Mutating a nanobody against a DUF3572 domain-containing protein

The target is a DUF3572 domain-containing protein from Rhodobacterales: MLQEEAEIVALNALTWLASEGLLDAFQGATGADRSQIAAAAGQPEFLGAVLDFVLMRDDWVQGVCDAQDLPYEGLLRARAALPGGDLPHWT

The starting nanobody, numbered sequentially along its chain, is: QLQLVESGGGLVQAGGSLRLSCTASGSTIGMGWFRQGPGKEREFVAYIYSAGGSTYYADSVKGRFTISRDNAKNTLYLQMNSLKSEDTAVYYCAAKTLRGFSTEEVWGKGTRVTVSS

Computed backbone of the complex, before any changes:
Amino acid sequence: MLQEEAEIVALNALTWLASEGLLDAFQGATGADRSQIAAAAGQPEFLGAVLDFVLMRDDWVQGVCDAQDLPYEGLLRARAALPGGDLPHWT
Amino acid sequence: QLQLVESGGGLVQAGGSLRLSCTASGSTIGMGWFRQGPGKEREFVAYIYSAGGSTYYADSVKGRFTISRDNAKNTLYLQMNSLKSEDTAVYYCAAKTLRGFSTEEVWGKGTRVTVSS
Repeated sequence: MLQEEAEIVALNALTWLASEGLLDAFQGATGADRSQIAAAAGQPEFLGAVLDFVLMRDDWVQGVCDAQDLPYEGLLRARAALPGGDLPHWT
Repeated sequence: QLQLVESGGGLVQAGGSLRLSCTASGSTIGMGWFRQGPGKEREFVAYIYSAGGSTYYADSVKGRFTISRDNAKNTLYLQMNSLKSEDTAVYYCAAKTLRGFSTEEVWGKGTRVTVSS
């Protein structure tokens, strides 16, 4: 998956969080206010953090994947294509 | 903040089995095991995502090791079967979690596994 494609997946996930009333929870987890979220929406590192937040819960992963008609493996590929997402960082 | 505590290391004969445990004090994106053998660099062993449970293994342990997670206990397991002397290492639990807009890596202190022939 190209990074540009992964950024779209993450932006759609952010939209899903907003539509489900989960932006307050995201703000709590990241320490960001709404203006910081809006300003950061074009930044690949922030978009990686959006997917990281979603990846903490099964029901959020399922909702994001269903909304985008995306398989679970596709969500993982999107995370891996964004900064901080690859496994070699651990080796 | 996030803390990881490993247990289950010990001395075991070649061909034997051992199960490692790691308890996390909080939420994680995923958890994994790494190991460092005598005179070697730390290497990846296995990883499992907290959501969906997708697993990844190093080629050297595929078919012998199984990673799993008990979400109710917030505990990661590594079942190690058909152990070889080359599996001798300090095994580290590691987790990824979110802090601000960044992924943070947290590491345990390690548990020693010695495989004797």

Nothing here is measured; all structures and outcomes are computed predictions.

1. Problem: Binder Ala51, in the second binding loop (CDR2), rests against target Leu55, Arg57 and Asp58, and its backbone hydrogen-bonds to Tyr72. Following p.Ala51Trp, how does binding compare with that of the starting design, our first incumbent? Solution: It is predicted to be far worse. No reliable complex emerges, probably because the bulky indole cannot fit where a methyl group sits.

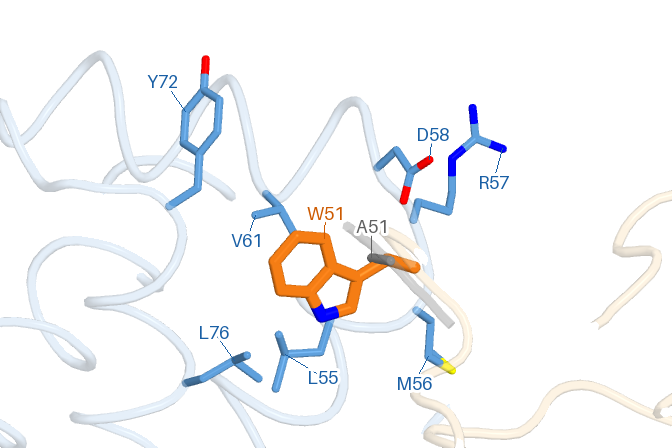
Mutation p.Ala51Trp, with the old side chain gray, the new one orange, and target residues including Leu55, Asp58 and Tyr72 blue. Here and below, any dashes link polar atoms that lie close in one sampled model; the discussion ignores those that don't recur across predictions.

2. Problem: The mutation p.Ala51Lys puts a positive charge on the same residue, beside target Asp58. Does this mutant bind less or more avidly than the incumbent? Solution: Far less avidly, by prediction. Its placement is uncertain, and any attraction to the aspartate apparently fails to offset lysine's length.

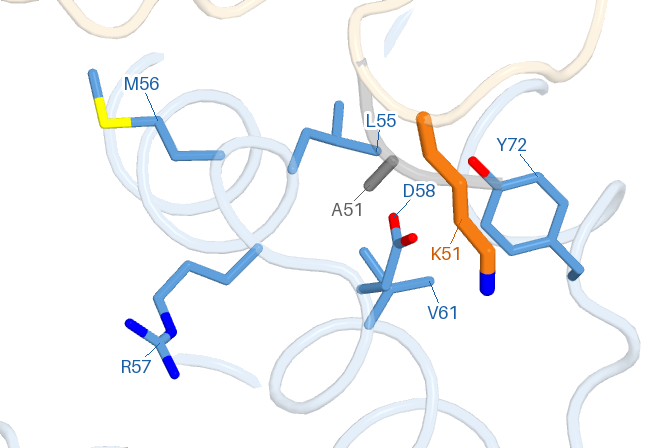
Mutation p.Ala51Lys beside target Leu55, Arg57 and Asp58.

3. Problem: Binder Tyr47, at the edge of CDR2, lies against target Leu87 and Trp90. Should p.Tyr47Ile be avoided? Solution: Yes, predicted binding drops sharply. No dependable arrangement is found. Although hydrophobic, isoleucine may lack the reach and flat face needed to cover this target loop.

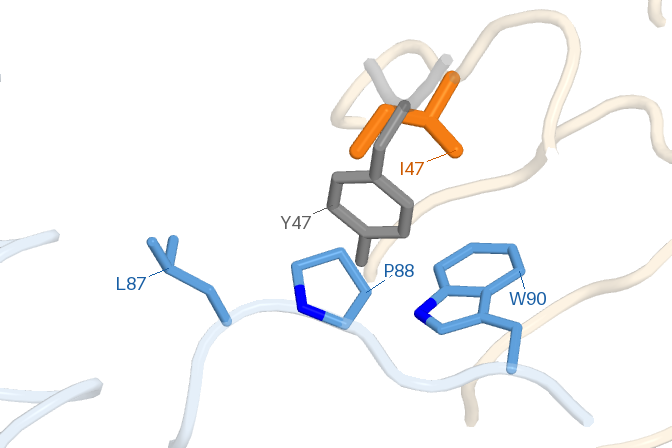
Mutation p.Tyr47Ile with target Leu87, Pro88 and Trp90.

4. Problem: Binder Gly100, in CDR3, grazes target Ala29, Thr30 and Ala49. After p.Gly100Lys, how does the mutant compare with the incumbent? Solution: It is predicted to bind worse. Its contacts cannot be assigned reliably. A side chain here may crowd the target or disturb a turn that relies on glycine's flexibility.

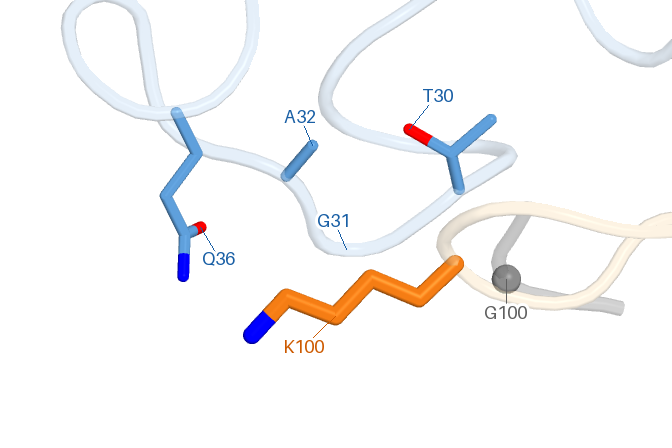
Mutation p.Gly100Lys near target Thr30, Ala32 and Gln36.

5. Problem: In CDR2, the backbone of binder Gly52 hydrogen-bonds to target Asp58. Would you expect the p.Gly52Asn mutant to bind less or more avidly than the incumbent? Solution: Less avidly, as modelled. The binder finds no convincing position, perhaps because glycine best allows the bend that presents this backbone to the aspartate.

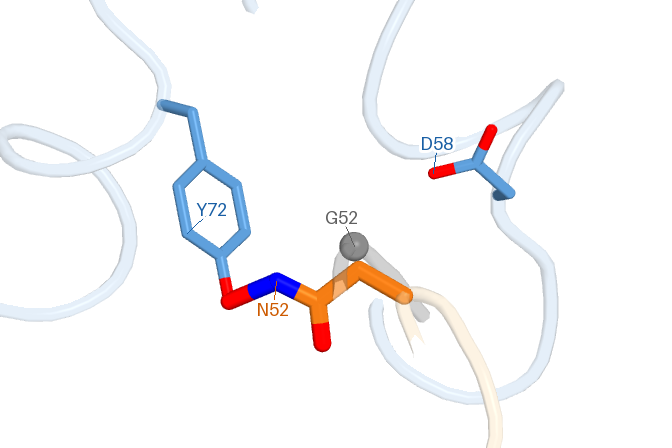
Mutation p.Gly52Asn with target Asp58 and Tyr72.

6. Problem: Binder Glu105, late in CDR3, touches target His89 and Trp90 and hydrogen-bonds to the histidine. Should p.Glu105Tyr be avoided? Solution: Not necessarily; the predicted effect is about neutral, and the incumbent stays. Tyrosine leans on target Pro88 and Trp90, while binder Ile29 loses target Leu55. The ring's packing may make up for the missing hydrogen bond.

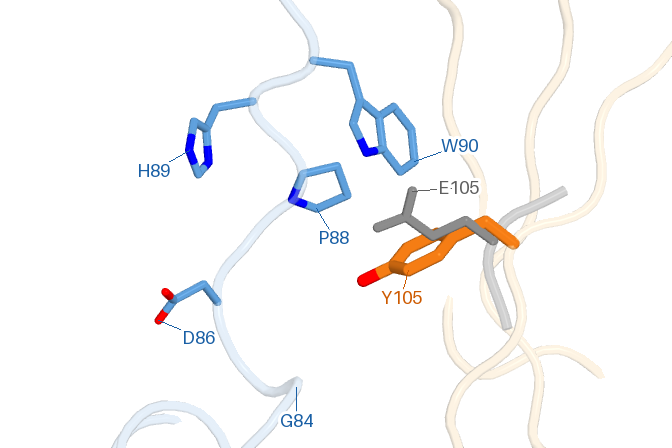
Mutation p.Glu105Tyr beside target Pro88, His89 and Trp90.

7. Problem: Binder Gly30, in CDR1, has no lasting contact with the target. Following p.Gly30Ala, how does binding compare with the incumbent's? Solution: It is predicted to be better, and this mutant becomes the incumbent. Alanine only brushes target Trp90, but binder Ser27 now meets target Met56, binder Tyr49 meets target Leu87, and binder Asn71 hydrogen-bonds to target Asp58. The benefit is plausibly indirect, with alanine steadying the loop.

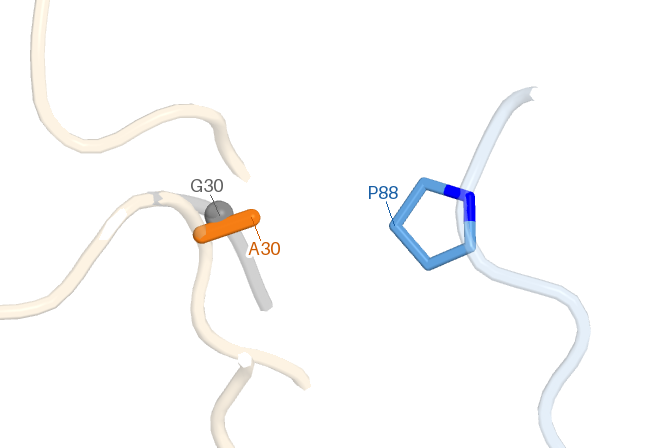
Mutation p.Gly30Ala with target Pro88.

8. Problem: With Ala30 in place, binder Glu105 hydrogen-bonds to target Trp90. Does p.Glu105Ile make binding less or more avid? Solution: Less avid than the incumbent's, the prediction says. Isoleucine touches the tryptophan, but its side chain cannot hydrogen-bond, a likely cost. Binder Ser54 gains target Tyr72, while binder Ser27, Asn71 and Phe101 lose target Met56, Asp58 and Ala49, respectively.

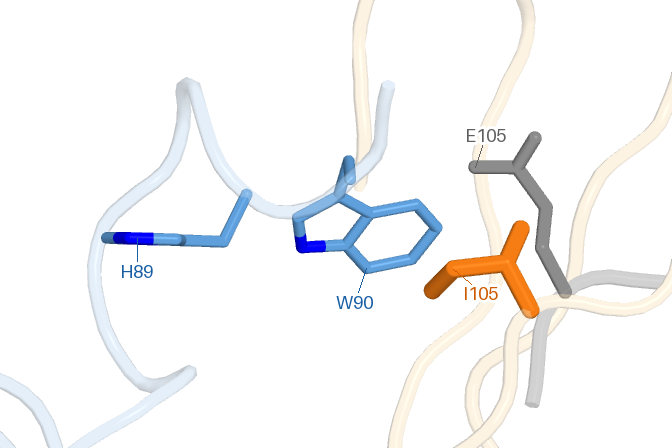
Mutation p.Glu105Ile beside target His89 and Trp90.

9. Problem: Binder Gly100 now skims target Ala29 and Thr30. Is p.Gly100Ile a mutation to avoid? Solution: Yes, computed binding falls steeply. No trustworthy complex forms. Since lysine also fares poorly, the likely requirement is glycine's small size or backbone freedom.

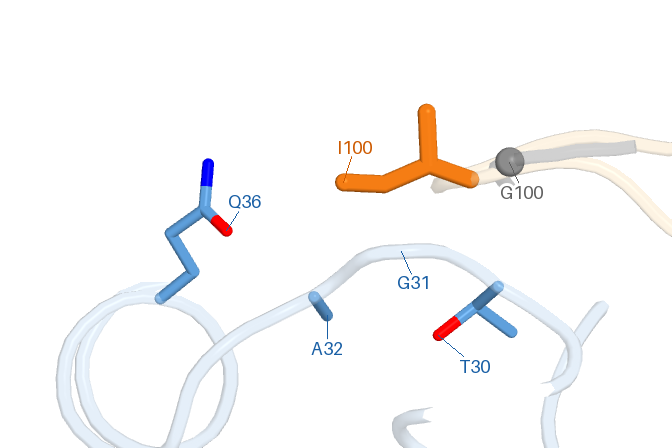
Mutation p.Gly100Ile near target Thr30, Gly31 and Ala32.

10. Problem: The mutation p.Glu105Gly removes the binder side chain that hydrogen-bonds to target Trp90. How does this mutant compare with the incumbent? Solution: It is expected to bind worse. Glycine keeps no persistent hold on the target, and binder Ser27 loses target Met56. Taken with isoleucine, this suggests that a polar side chain is useful here.

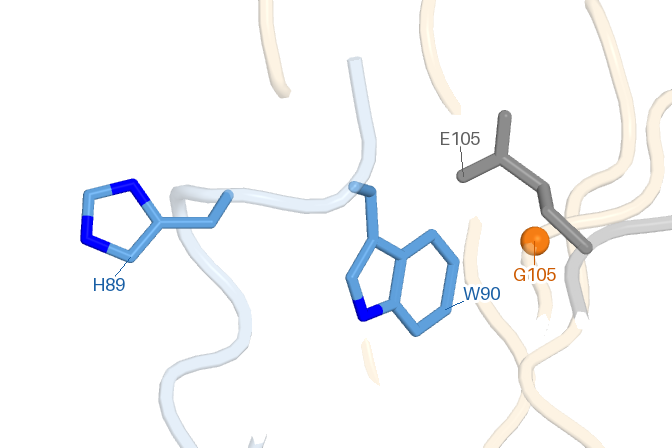
Mutation p.Glu105Gly with target His89 and Trp90.

11. Problem: Binder Ile29, in CDR1, sits against Asp52, Leu55 and Met56 on a target helix. Can you tell whether the p.Ile29Glu mutant binds less or more avidly than the incumbent? Solution: Far less avidly, by prediction. Its bound position is unresolved, but repulsion between the new carboxylate and target Asp52 is a reasonable explanation.

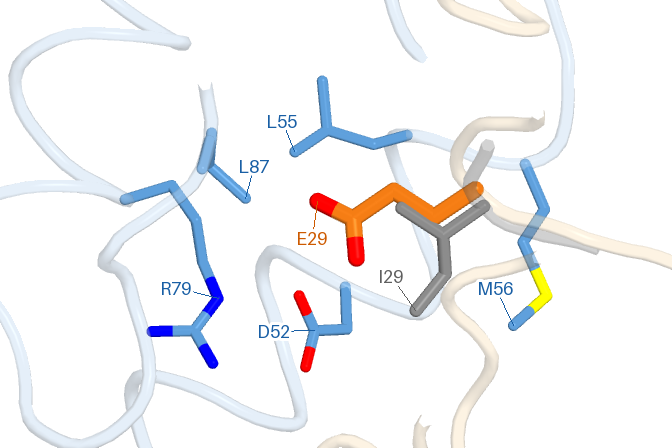
Mutation p.Ile29Glu among target Asp52, Leu55, Met56 and Arg79.

12. Problem: The mutation p.Ile29Phe brings an aromatic ring to that same patch of target Asp52, Leu55 and Met56. Should it be avoided? Solution: Yes, predicted binding drops. Phenylalanine keeps those neighbours, and binder Ala51 gains a backbone hydrogen bond with target Leu55, but binder Ser27 and Phe101 lose target Met56 and Ala49, respectively. The larger ring may shift the loops while offering the aspartate no polar partner.

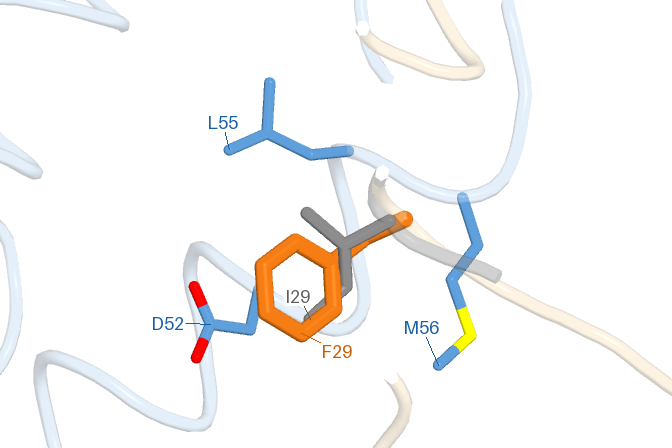
Mutation p.Ile29Phe beside target Asp52, Leu55 and Met56.

13. Problem: Binder Glu105 still hydrogen-bonds to target Trp90. Following p.Glu105Ser, how does binding compare with the incumbent's? Solution: It is predicted to be comparable, so the incumbent stays. Serine makes only glancing contact with the tryptophan. Contacts alone do not explain why it is tolerated, though its hydroxyl, like tyrosine's, keeps the site polar.

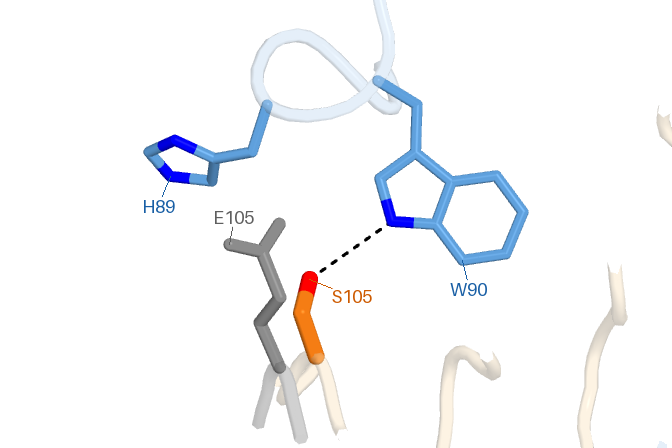
Mutation p.Glu105Ser near target His89 and Trp90.

14. Problem: Binder Ala95, at the base of CDR3, only just reaches target Trp90. Does the p.Ala95Tyr mutant bind less or more avidly than the incumbent? Solution: Much less avidly, as computed. It cannot be placed with confidence. A large ring probably crowds either the tryptophan or the binder's own loop.

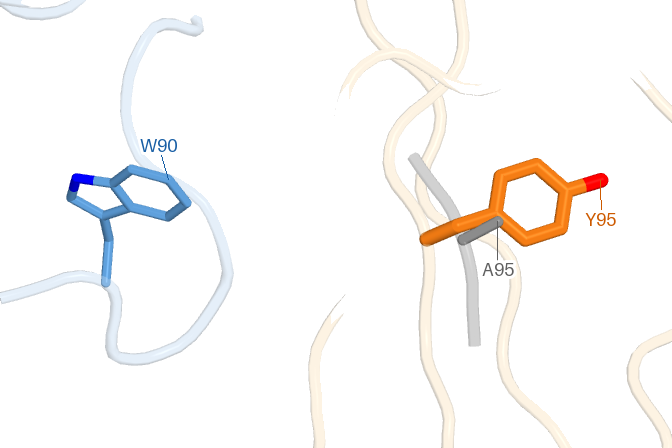
Mutation p.Ala95Tyr with target Trp90.

15. Problem: Binder Ile29 remains against target Asp52, Leu55 and Met56. Should p.Ile29Ser be avoided? Solution: No, it boosts predicted binding, and Ser29 joins Ala30 in the incumbent. Serine touches and hydrogen-bonds to target Asp52. Target Leu55 gains packing from binder Tyr49 and a backbone hydrogen bond with binder Ala51, and binder Ser54 meets target Tyr72. Binder Asn71 and Phe101 let go of target Asp58 and Ala49, respectively. A small hydrogen-bond donor seems to suit the aspartate better than a hydrophobic or acidic group does.

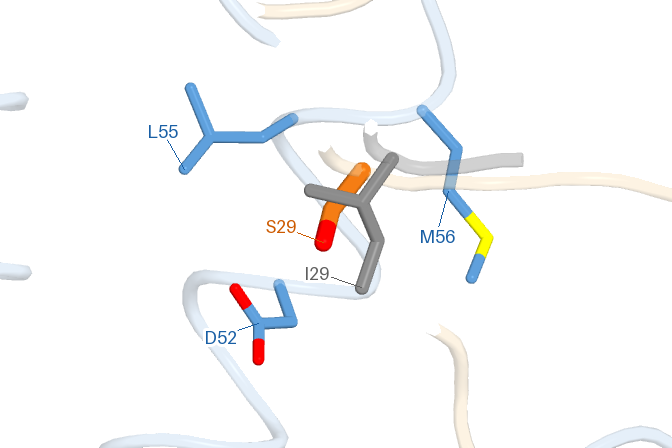
Mutation p.Ile29Ser beside target Asp52, Leu55 and Met56.

16. Problem: Binder Thr103, in CDR3, hydrogen-bonds to target Asp52 and Arg79. After p.Thr103Ile, how does the mutant compare with the incumbent? Solution: Its modelled binding is far worse. Isoleucine rests on target Ala49 and Asp52 but makes neither hydrogen bond. Losing the hydroxyl probably leaves charged target groups facing a hydrocarbon that cannot satisfy them.

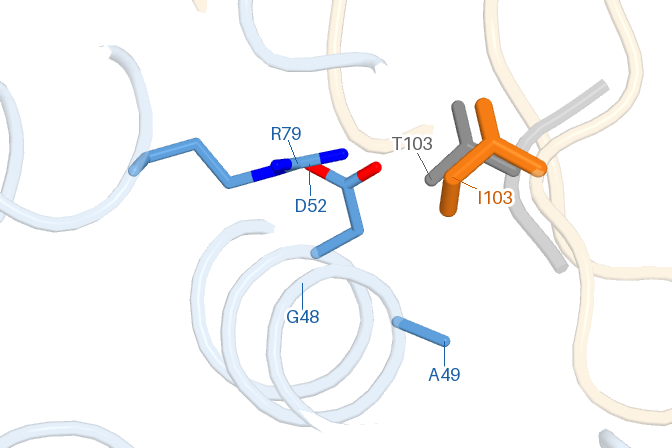
Mutation p.Thr103Ile among target Ala49, Asp52 and Arg79.

17. Problem: Binder Ala51 now touches target Leu55, Arg57, Asp58 and Val61, and its backbone hydrogen-bonds to target Leu55 and Tyr72. Would p.Ala51Leu make binding less or more avid than the incumbent's? Solution: Far less avid, according to the prediction. No credible binding geometry appears. Aromatic, charged and aliphatic replacements all fare badly, which points to size as the limit.

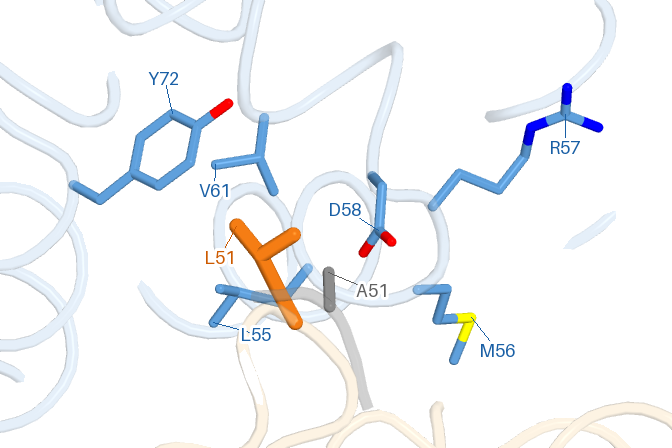
Mutation p.Ala51Leu with target Leu55, Asp58, Val61 and Tyr72.

18. Problem: Binder Ser50, in CDR2, lightly touches target Leu55 and Asp58. Should p.Ser50Pro be avoided? Solution: Yes, predicted binding drops greatly. The complex is too uncertain to read. Proline restricts the backbone and lacks an amide hydrogen, so it may distort the loop that positions binder Ala51 and Gly52.

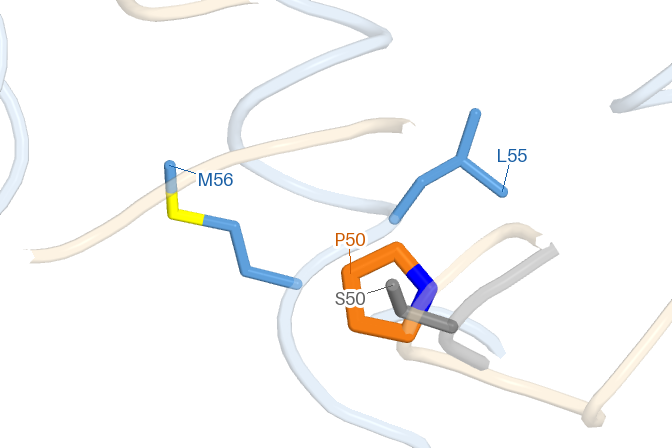
Mutation p.Ser50Pro near target Leu55 and Met56.

19. Problem: In the incumbent, binder Glu105 simply lies against target Trp90. Following p.Glu105Asp, how does binding compare? Solution: It is predicted to be better, and this mutant becomes the incumbent. Aspartate keeps the tryptophan contact and hydrogen-bonds to both the backbone and side chain of target Thr91, so the shorter side chain seems to position its carboxylate better. Binder Ala30 reaches target Leu87, and the backbones of binder Gly53 and Ser54 hydrogen-bond to target Tyr72. Binder Phe101 loses target Thr30, but binder Lys96 is no longer close to target Arg79, which may ease repulsion.

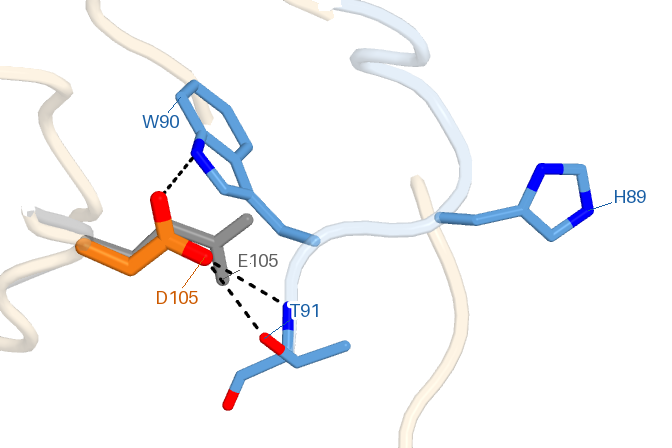
Mutation p.Glu105Asp beside target His89, Trp90 and Thr91.

The best design overall carries p.Ile29Ser, p.Gly30Ala and p.Glu105Asp. Its interface is confidently modelled, and it is predicted to bind far better than the starting nanobody.

Its sequence is: QLQLVESGGGLVQAGGSLRLSCTASGSTSAMGWFRQGPGKEREFVAYIYSAGGSTYYADSVKGRFTISRDNAKNTLYLQMNSLKSEDTAVYYCAAKTLRGFSTEDVWGKGTRVTVSS

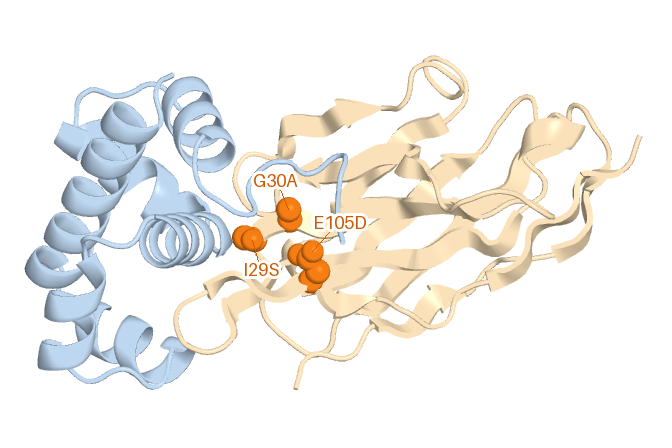
The final complex, with the target pale blue, the binder pale orange, and the side chains of binder Ser29, Ala30 and Asp105 as orange spheres.

What does this target want from a binder? Around target Asp52, the predictions favor small hydroxyl side chains: binder Ser29 and Thr103, the latter also bonding to target Arg79. They disfavor an acid or a large ring at binder position 29, and a purely hydrophobic replacement at 103.

Near target Leu55, Asp58 and Tyr72, they favor a compact CDR2 that comes close enough to hydrogen-bond through its backbone. That means keeping binder Ala51 and Gly52 and avoiding proline at 50. Small residues are also preferred at binder positions 95 and 100, where slight contact does not appear to mean spare room, although alanine is preferred to glycine at 30.

Along the target loop from Leu87 to Thr91, the predictions favor the aromatic binder Tyr47 and a polar side chain at binder position 105. Aspartate does best there, serine and tyrosine roughly match glutamate, and isoleucine and glycine fall behind. Binder Phe34, Ala94, Lys96 and Trp107 also surround target Trp90, while binder Tyr49, Leu98 and Phe101 cover largely hydrophobic patches that include target Leu76, Phe53 and Phe46, respectively. No mutant tests these supporting residues, so the case for keeping them rests on their modelled contacts alone.